# Reading substitutions in a minibinder against a DUF192 protein

The target is a DUF192 domain-containing protein from Alphaproteobacteria, possibly a single domain of the full protein.

Target sequence: MNWKSCCTNWAFCFSWLVIGTCSLGQVHAEDIAYENSEIWIESAAGQHHFVVEIANTHTQRQRGLMFRRELPRNTGMLFNFGKETRLAMWMKNTFIPLDMLFVNKHGTIHRIVENTTPLSLKTIPAGAPTMVVIEFNAGVTRQSGIRPGDRVIHKIFDVD

Its site combines helical residues H58, R61 and Q62 with loop residues F81, T85 through W90, K92, L121 through T123, and P125.

The starting minibinder has 63 residues: QDDEDLEAYFEENGDPVLGGYDVNDPDFSEEDRQELIEDAKEALKEDPDDMELRYMLRKLEQM

Predicted starting complex, target first:
Amino acid sequence: MNWKSCCTNWAFCFSWLVIGTCSLGQVHAEDIAYENSEIWIESAAGQHHFVVEIANTHTQRQRGLMFRRELPRNTGMLFNFGKETRLAMWMKNTFIPLDMLFVNKHGTIHRIVENTTPLSLKTIPAGAPTMVVIEFNAGVTRQSGIRPGDRVIHKIFDVD
Amino acid sequence: QDDEDLEAYFEENGDPVLGGYDVNDPDFSEEDRQELIEDAKEALKEDPDDMELRYMLRKLEQM
């Protein structure tokens, strides 16, 4: 019964190799924490509810959804830039195809880009002043009937 | 000539924010700058006529 002794020695040797690999993947993916929040989007088709992770800080926005393998149903990420700016997004290190919603300071969606290409560095400009970007799984906006002109309801937007 | 036109355009319209990077954020680091330079160069291979990205790359290199 020499199998167990071989496995013990083999595991020791591979442990050195695995340490280097595991360090890069695990530390990178799990160092950044996001708070969850609820949003509603009002459309002609009705009101839609989502749970989003909020990216408020530079580090949170820079990471975004990079390296994620999936998004649970009815979830996404809300990028809060805190003020209207000229911005573009991309799919750097992003494996999941997305719908991107560009939202002004009043909570109005002024542009939607559907079904983005994973891993592409091609820039995706907002096209107008934007304070918030919301990212969902690709297909969500079409299935929900969410369109430009619709309103996002959340406390981060100005109450007129 | 063309460079001056681009600088005037962005001076009036503000620096672009790309991905999660805002070059005016106080937490924007030298490591962020170098990474964004490399990414912008790669993106310009795919779309060489993106003038806003050319301008951003030039600004990043001059910082």

All structures and binding changes here come from computer prediction, with nothing measured. Each variant is compared with the parent sequence, the best design up to that point. Residues belong to the binder unless assigned to the target.

## F10L and A40T

What happens when helix 1 takes F10L and helix 2 takes A40T?

Prediction: Binding is essentially unchanged. F10 rests against target R86, whereas the smaller leucine makes no steady contact, and neither does alanine or threonine at 40. Y21 gains contact with target H58 while L18 leaves target T123, possibly an even trade. The parent sequence stays.

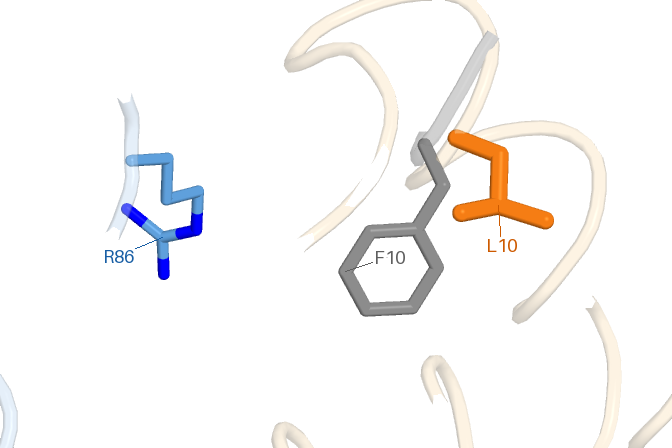
F10L near target R86, with the old side chain gray, the new one orange and target residues blue. The close-ups each come from a single predicted structure, whose polar contacts are dashed; some don't hold up in repeat predictions, and the text doesn't count them.

## Y21I and A40T

How does A40T fare alongside the loop substitution Y21I?

Prediction: This variant binds more tightly. Isoleucine keeps tyrosine's packing against target Q62 but cannot hydrogen-bond to it, and D32 picks up a bond to that glutamine. L18 loses target T123, and position 40 still has no steady contact. The rearrangement around target Q62 may help, though neither substitution is isolated. Both enter the parent sequence.

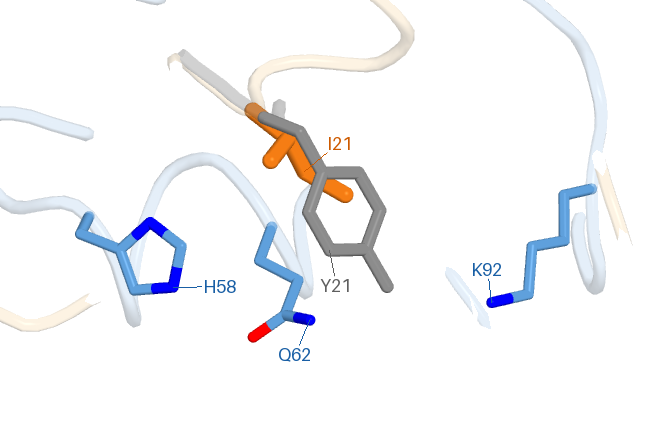
Y21I with target H58, Q62 and K92.

## E35H and D47R

What follows from E35H in helix 2 together with D47R in the next loop?

Prediction: A large loss, with no reliable placement of the binder. E35 forms a salt bridge with target K92, and D47 lies at the edge of target K122. Removing acids near two lysines, and adding a positive charge, plausibly spoils the electrostatic match. Either substitution could be responsible.

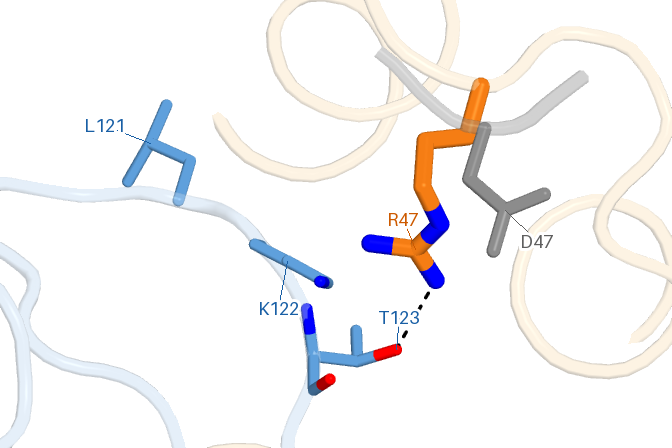
D47R with target L121, K122 and T123.

## F28Y and D50W

How do two aromatic loop substitutions, F28Y and D50W, affect the design?

Prediction: It binds much more weakly, and its position becomes uncertain. In the parent sequence, F28 leans on target H58 and D50 hydrogen-bonds to target T123. One substitution adds a hydroxyl and the other replaces a small acid with a bulky ring, but their effects cannot be separated here.

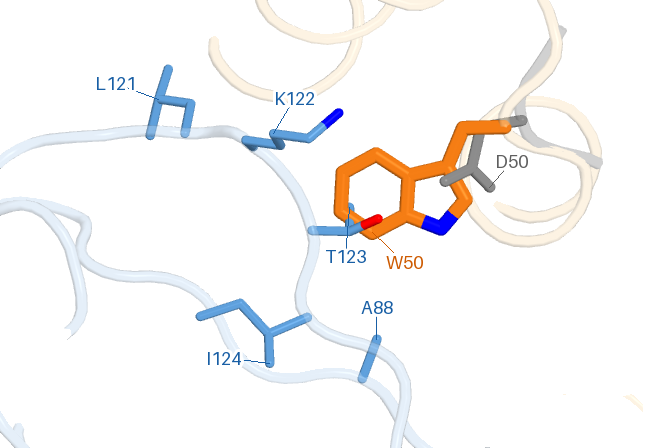
D50W, laid onto the earlier design's pose, with target A88, L121, K122, T123 and I124.

## D50E

Does lengthening the loop acid with D50E matter?

Prediction: Binding stays about level. Glutamate keeps the charge but loses aspartate's hydrogen bond to target T123 and finds no steady replacement. That bond appears dispensable in this setting. D50 is retained.

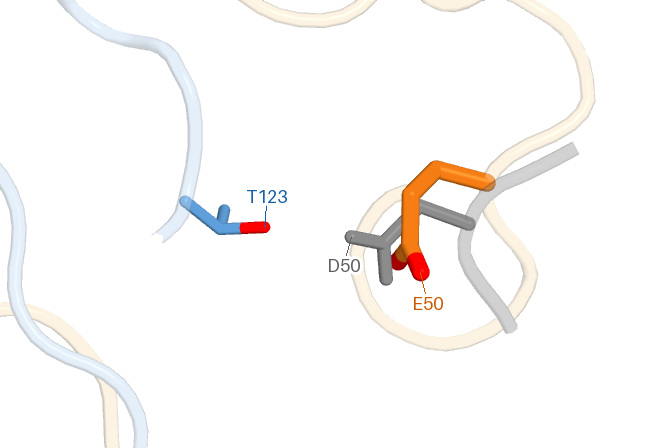
D50E with target T123.

## G20L

What does G20L do in the loop after helix 1?

Prediction: Binding weakens sharply. Glycine only grazes target R61, Q62, F81 and M89, while leucine packs against target R61, F79, F81 and M89. However, L18 loses target A88 and F28 loses target H58. The added bulk probably displaces the loop, so new hydrophobic contacts can come at a net cost.

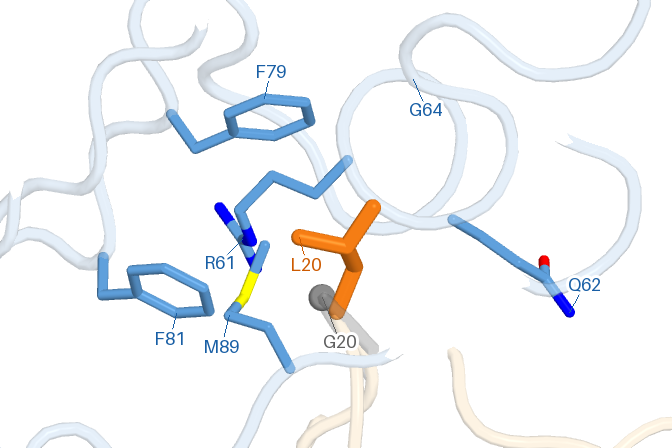
G20L with target R61, Q62, G64, F79, F81 and M89.

## V17D

What is the effect of V17D in the same loop?

Prediction: The loss is large, and no dependable complex emerges. V17 nestles against target F81 and L87 while its backbone hydrogen-bonds to that of target A88. Aspartate would put a charge against nonpolar side chains, likely at a high cost in shedding water.

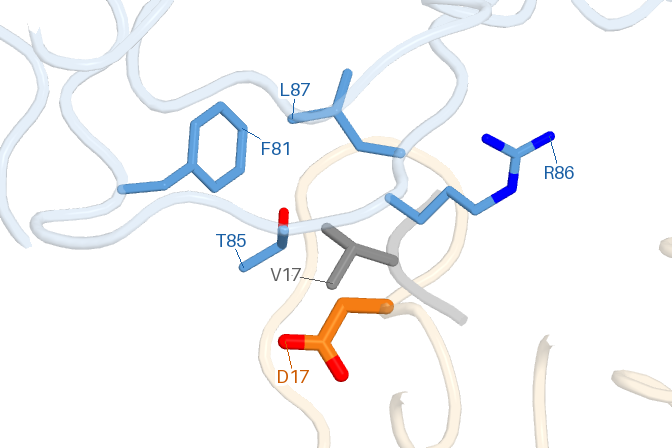
V17D, laid onto the earlier design's pose, with target F81, T85, R86 and L87.

## F10L

How does helix 1 respond to F10L alone, with I21 and T40 in place?

Prediction: The design binds more tightly. Neither phenylalanine nor leucine holds a steady target contact now, but the G20 backbone gains a hydrogen bond to target R61. The effect may be indirect, and the earlier neutral pairing suggests that it depends on the surrounding sequence. F10L joins the parent sequence.

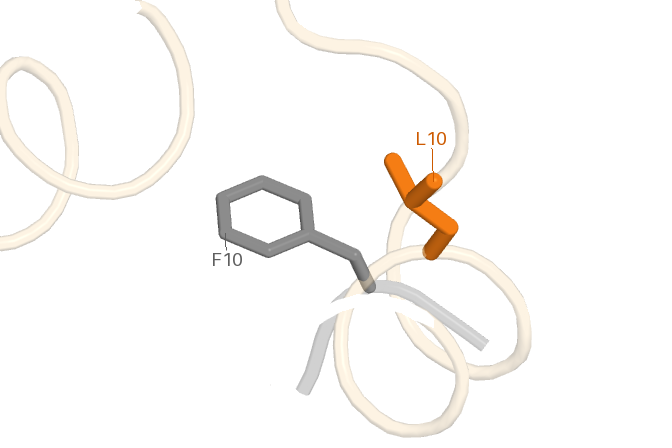
F10L, with no target residue close enough to be drawn.

## G19Y and D25N

What comes of combining G19Y and D25N in the loop between helices 1 and 2?

Prediction: Much weaker binding, with the binder's placement unresolved. G19 pairs its backbone with target A88, while D25 touches target H58 and forms a salt bridge with target R61. Tyrosine could crowd the backbone pairing, and neutral asparagine cannot make the salt bridge. Either or both may matter.

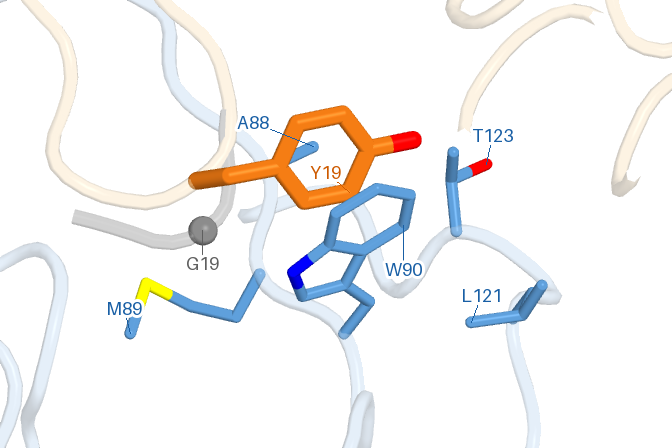
G19Y with target A88, M89, W90, L121 and T123.

## D32I and E52W

What if D32I in helix 2 accompanies E52W in helix 3?

Prediction: The pair brings a large loss. D32 hydrogen-bonds to target H58 and Q62, whereas isoleucine merely packs against the histidine, as I21 now does too. E52 just brushes target A88, while tryptophan spreads over target R86, L87, A88 and T123. The extra packing may fail to repay the lost polar bonds, or may itself be disruptive.

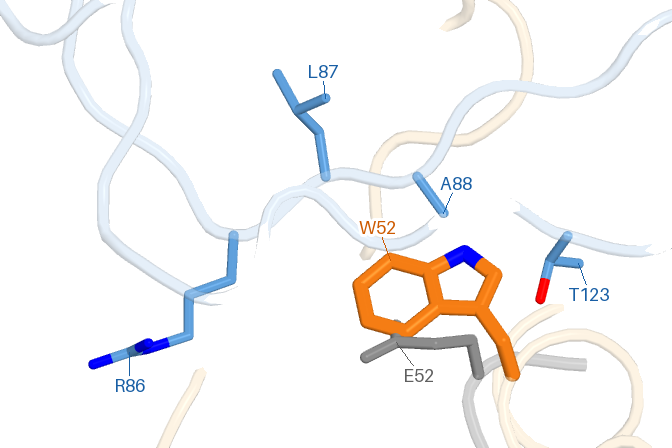
E52W with target R86, L87, A88 and T123.

## F28Y

What does the loop substitution F28Y do by itself?

Prediction: The variant binds far more weakly and has no trustworthy pose. F28 packs against target H58, and tyrosine adds only a hydroxyl, which may lack room or a hydrogen-bonding partner. F28Y could therefore account for the earlier loss with D50W, leaving that tryptophan's own effect unknown.

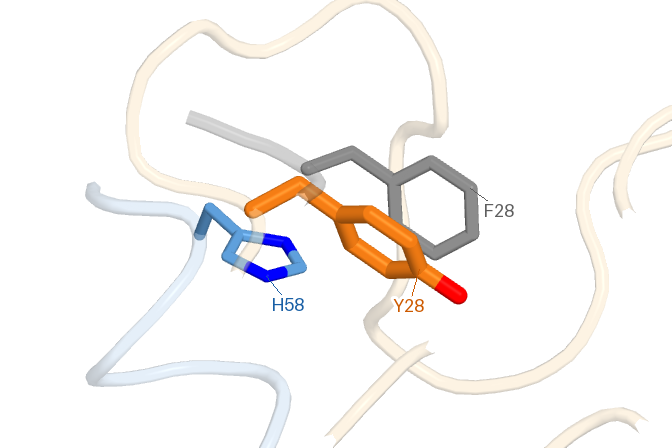
F28Y, laid onto the earlier design's pose, with target H58.

## N13A and D27S

How does the design take N13A in helix 1 with D27S in the following loop?

Prediction: Binding falls steeply. Alanine still touches target R86 but lacks asparagine's hydrogen bond to it, and serine keeps aspartate's contact with target H58 without the charge. G20 also loses its bond to target R61, and D50 its packing on target T123. A weakened polar network is plausible, though neither substitution can be singled out.

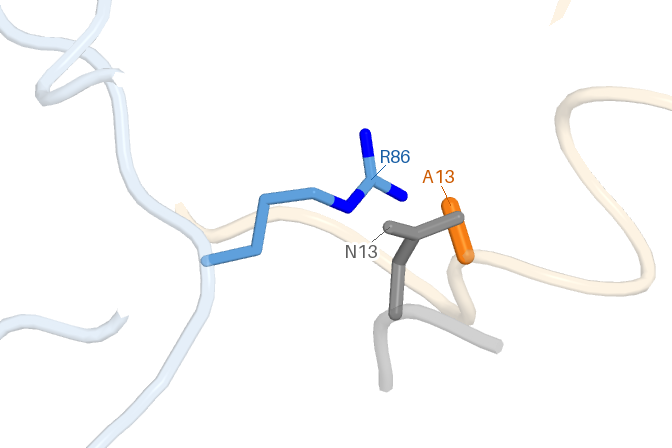
N13A with target R86.

## A43T

What does A43T change in helix 2?

Prediction: It causes a large loss. Alanine sits against target L121, while threonine hydrogen-bonds to that residue's backbone. L18 gains contact with target T123, but D47 loses a salt bridge to target K122 and D50 no longer packs on target T123. The branched side chain may shift the neighboring loop.

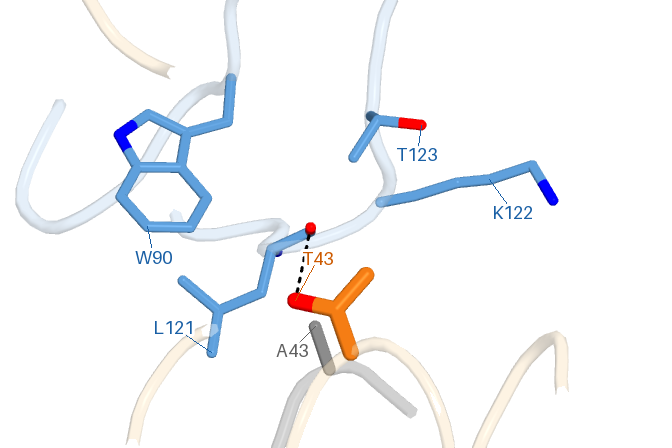
A43T with target W90, L121, K122 and T123.

## E52R

How does reversing a charge in helix 3 with E52R play out?

Prediction: The variant binds more weakly. Glutamate scarcely reaches target A88, whereas arginine contacts target A88 and T123 and hydrogen-bonds to the backbone of target R86. L18 gains target T123, but D50 loses its packing there and N13 loses its bond to target R86. A long, positive side chain may unsettle that nearby arginine.

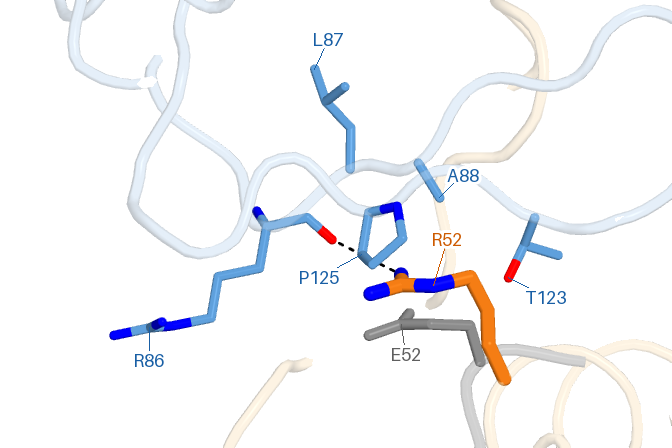
E52R with target R86, L87, A88, T123 and P125.

## L53A

What results from shortening a helix 3 side chain with L53A?

Prediction: A gain in binding. Leucine presses against target T123, which alanine hardly reaches. Meanwhile L18 packs on target T123, D50 hydrogen-bonds to its backbone, and E52 settles against target A88. Removing bulk seems to let these neighbors approach. L53A is carried into the parent sequence.

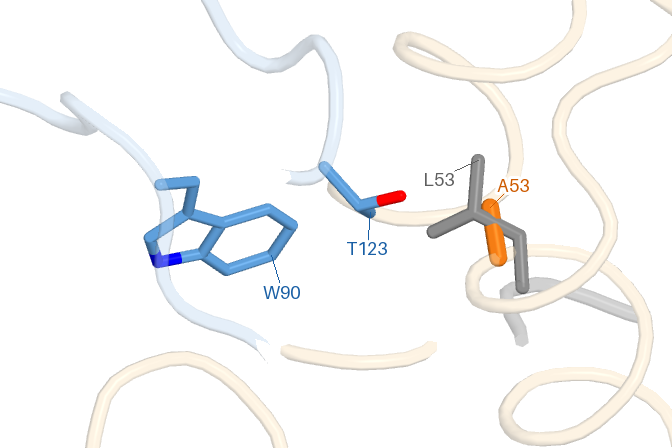
L53A with target W90 and T123.

## L36F

What difference does L36F make in helix 2?

Prediction: Binding is weaker. Both leucine and phenylalanine pack against target W90, so the contacts do not explain the loss. The rigid ring may simply fit less well.

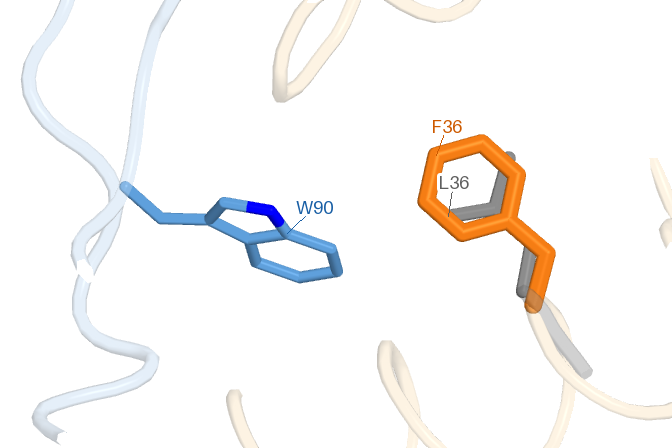
L36F with target W90.

## Y55E

How does Y55E in helix 3 compare with the parent sequence?

Prediction: There is no clear change. Tyrosine is barely within reach of target R86, while glutamate forms a salt bridge with it. G20 loses its backbone bond to target R61, perhaps offsetting the new attraction. Y55 stays.

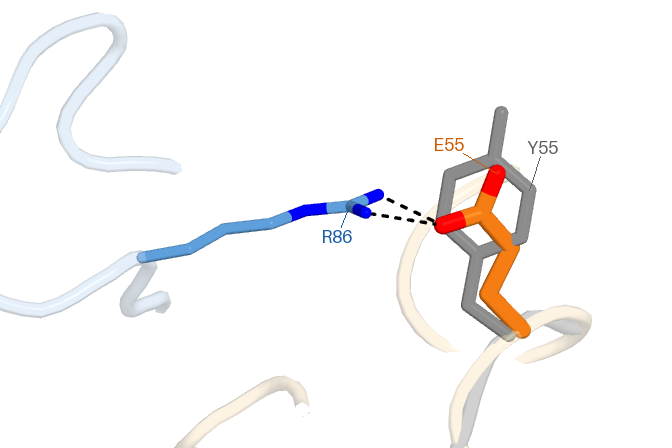
Y55E with target R86.

## G19Y

What happens with the loop substitution G19Y alone?

Prediction: Binding is much weaker. Tyrosine packs against target W90 and T123 and hydrogen-bonds to the latter, while L18 loses both contacts. Backbone pairing with target A88 passes from position 19 to G20, which loses its bond to target R61, and N13 gains a backbone bond to target R86. The ring apparently takes L18's place and shifts the loop. G19Y could thus explain the earlier loss without any contribution from D25N.

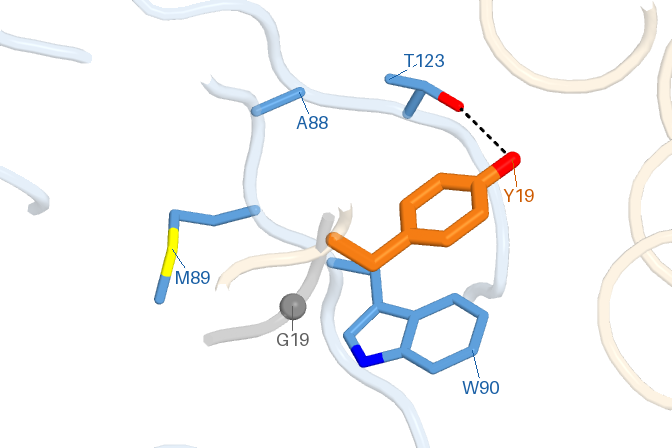
G19Y with target A88, M89, W90 and T123.

## What this target wants from a binder

The best design carries F10L, Y21I, A40T and L53A. It has a confidently modelled interface and is predicted to bind far more tightly than the starting design.

Final sequence: QDDEDLEAYLEENGDPVLGGIDVNDPDFSEEDRQELIEDTKEALKEDPDDMEARYMLRKLEQM

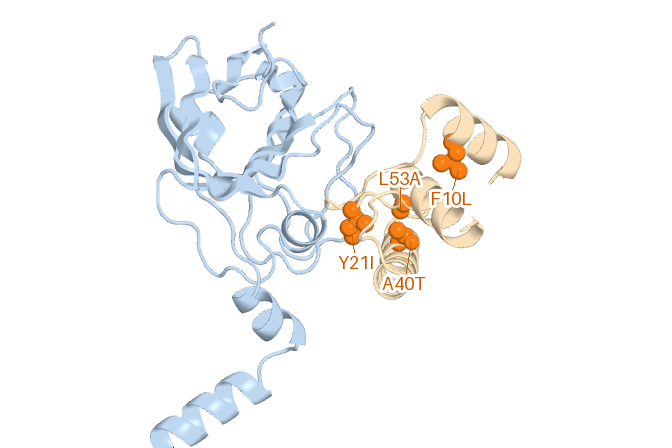
The whole final complex, with the target pale blue, the binder pale orange and side chains that differ from the start as orange spheres.

The predictions favor a closely fitted loop at positions 17 to 20. V17 supplies a nonpolar side chain for target F81 and L87, and its backbone pairs with target R86 and A88. L18 covers target A88, W90 and T123. Glycines at 19 and 20 bring the backbone up to target A88 and R61.

Around this loop, they favor phenylalanine at 28 against target H58, leucine at 36 against target W90, and alanine at 43 against target L121. Alanine at 53 appears to leave useful room near target T123. L10 and the I21/T40 pair are also favored, although only I21 steadily touches the target.

The favored design meets the target's basic residues with acids: D25 for target R61, E35 and D39 for target K92, D47 for target K122, and E52 for target R86. D32 hydrogen-bonds to target H58 and Q62, and Y9 and N13 lie against target R86. Most of these polar residues are not tested individually, and positions 50 and 55 tolerate glutamate.

The predictions argue against an acid at 17, arginine at 52, and larger side chains at 19, 20, 28, 36 and 43. Here a new contact often brings no predicted gain when it costs the contacts already around it.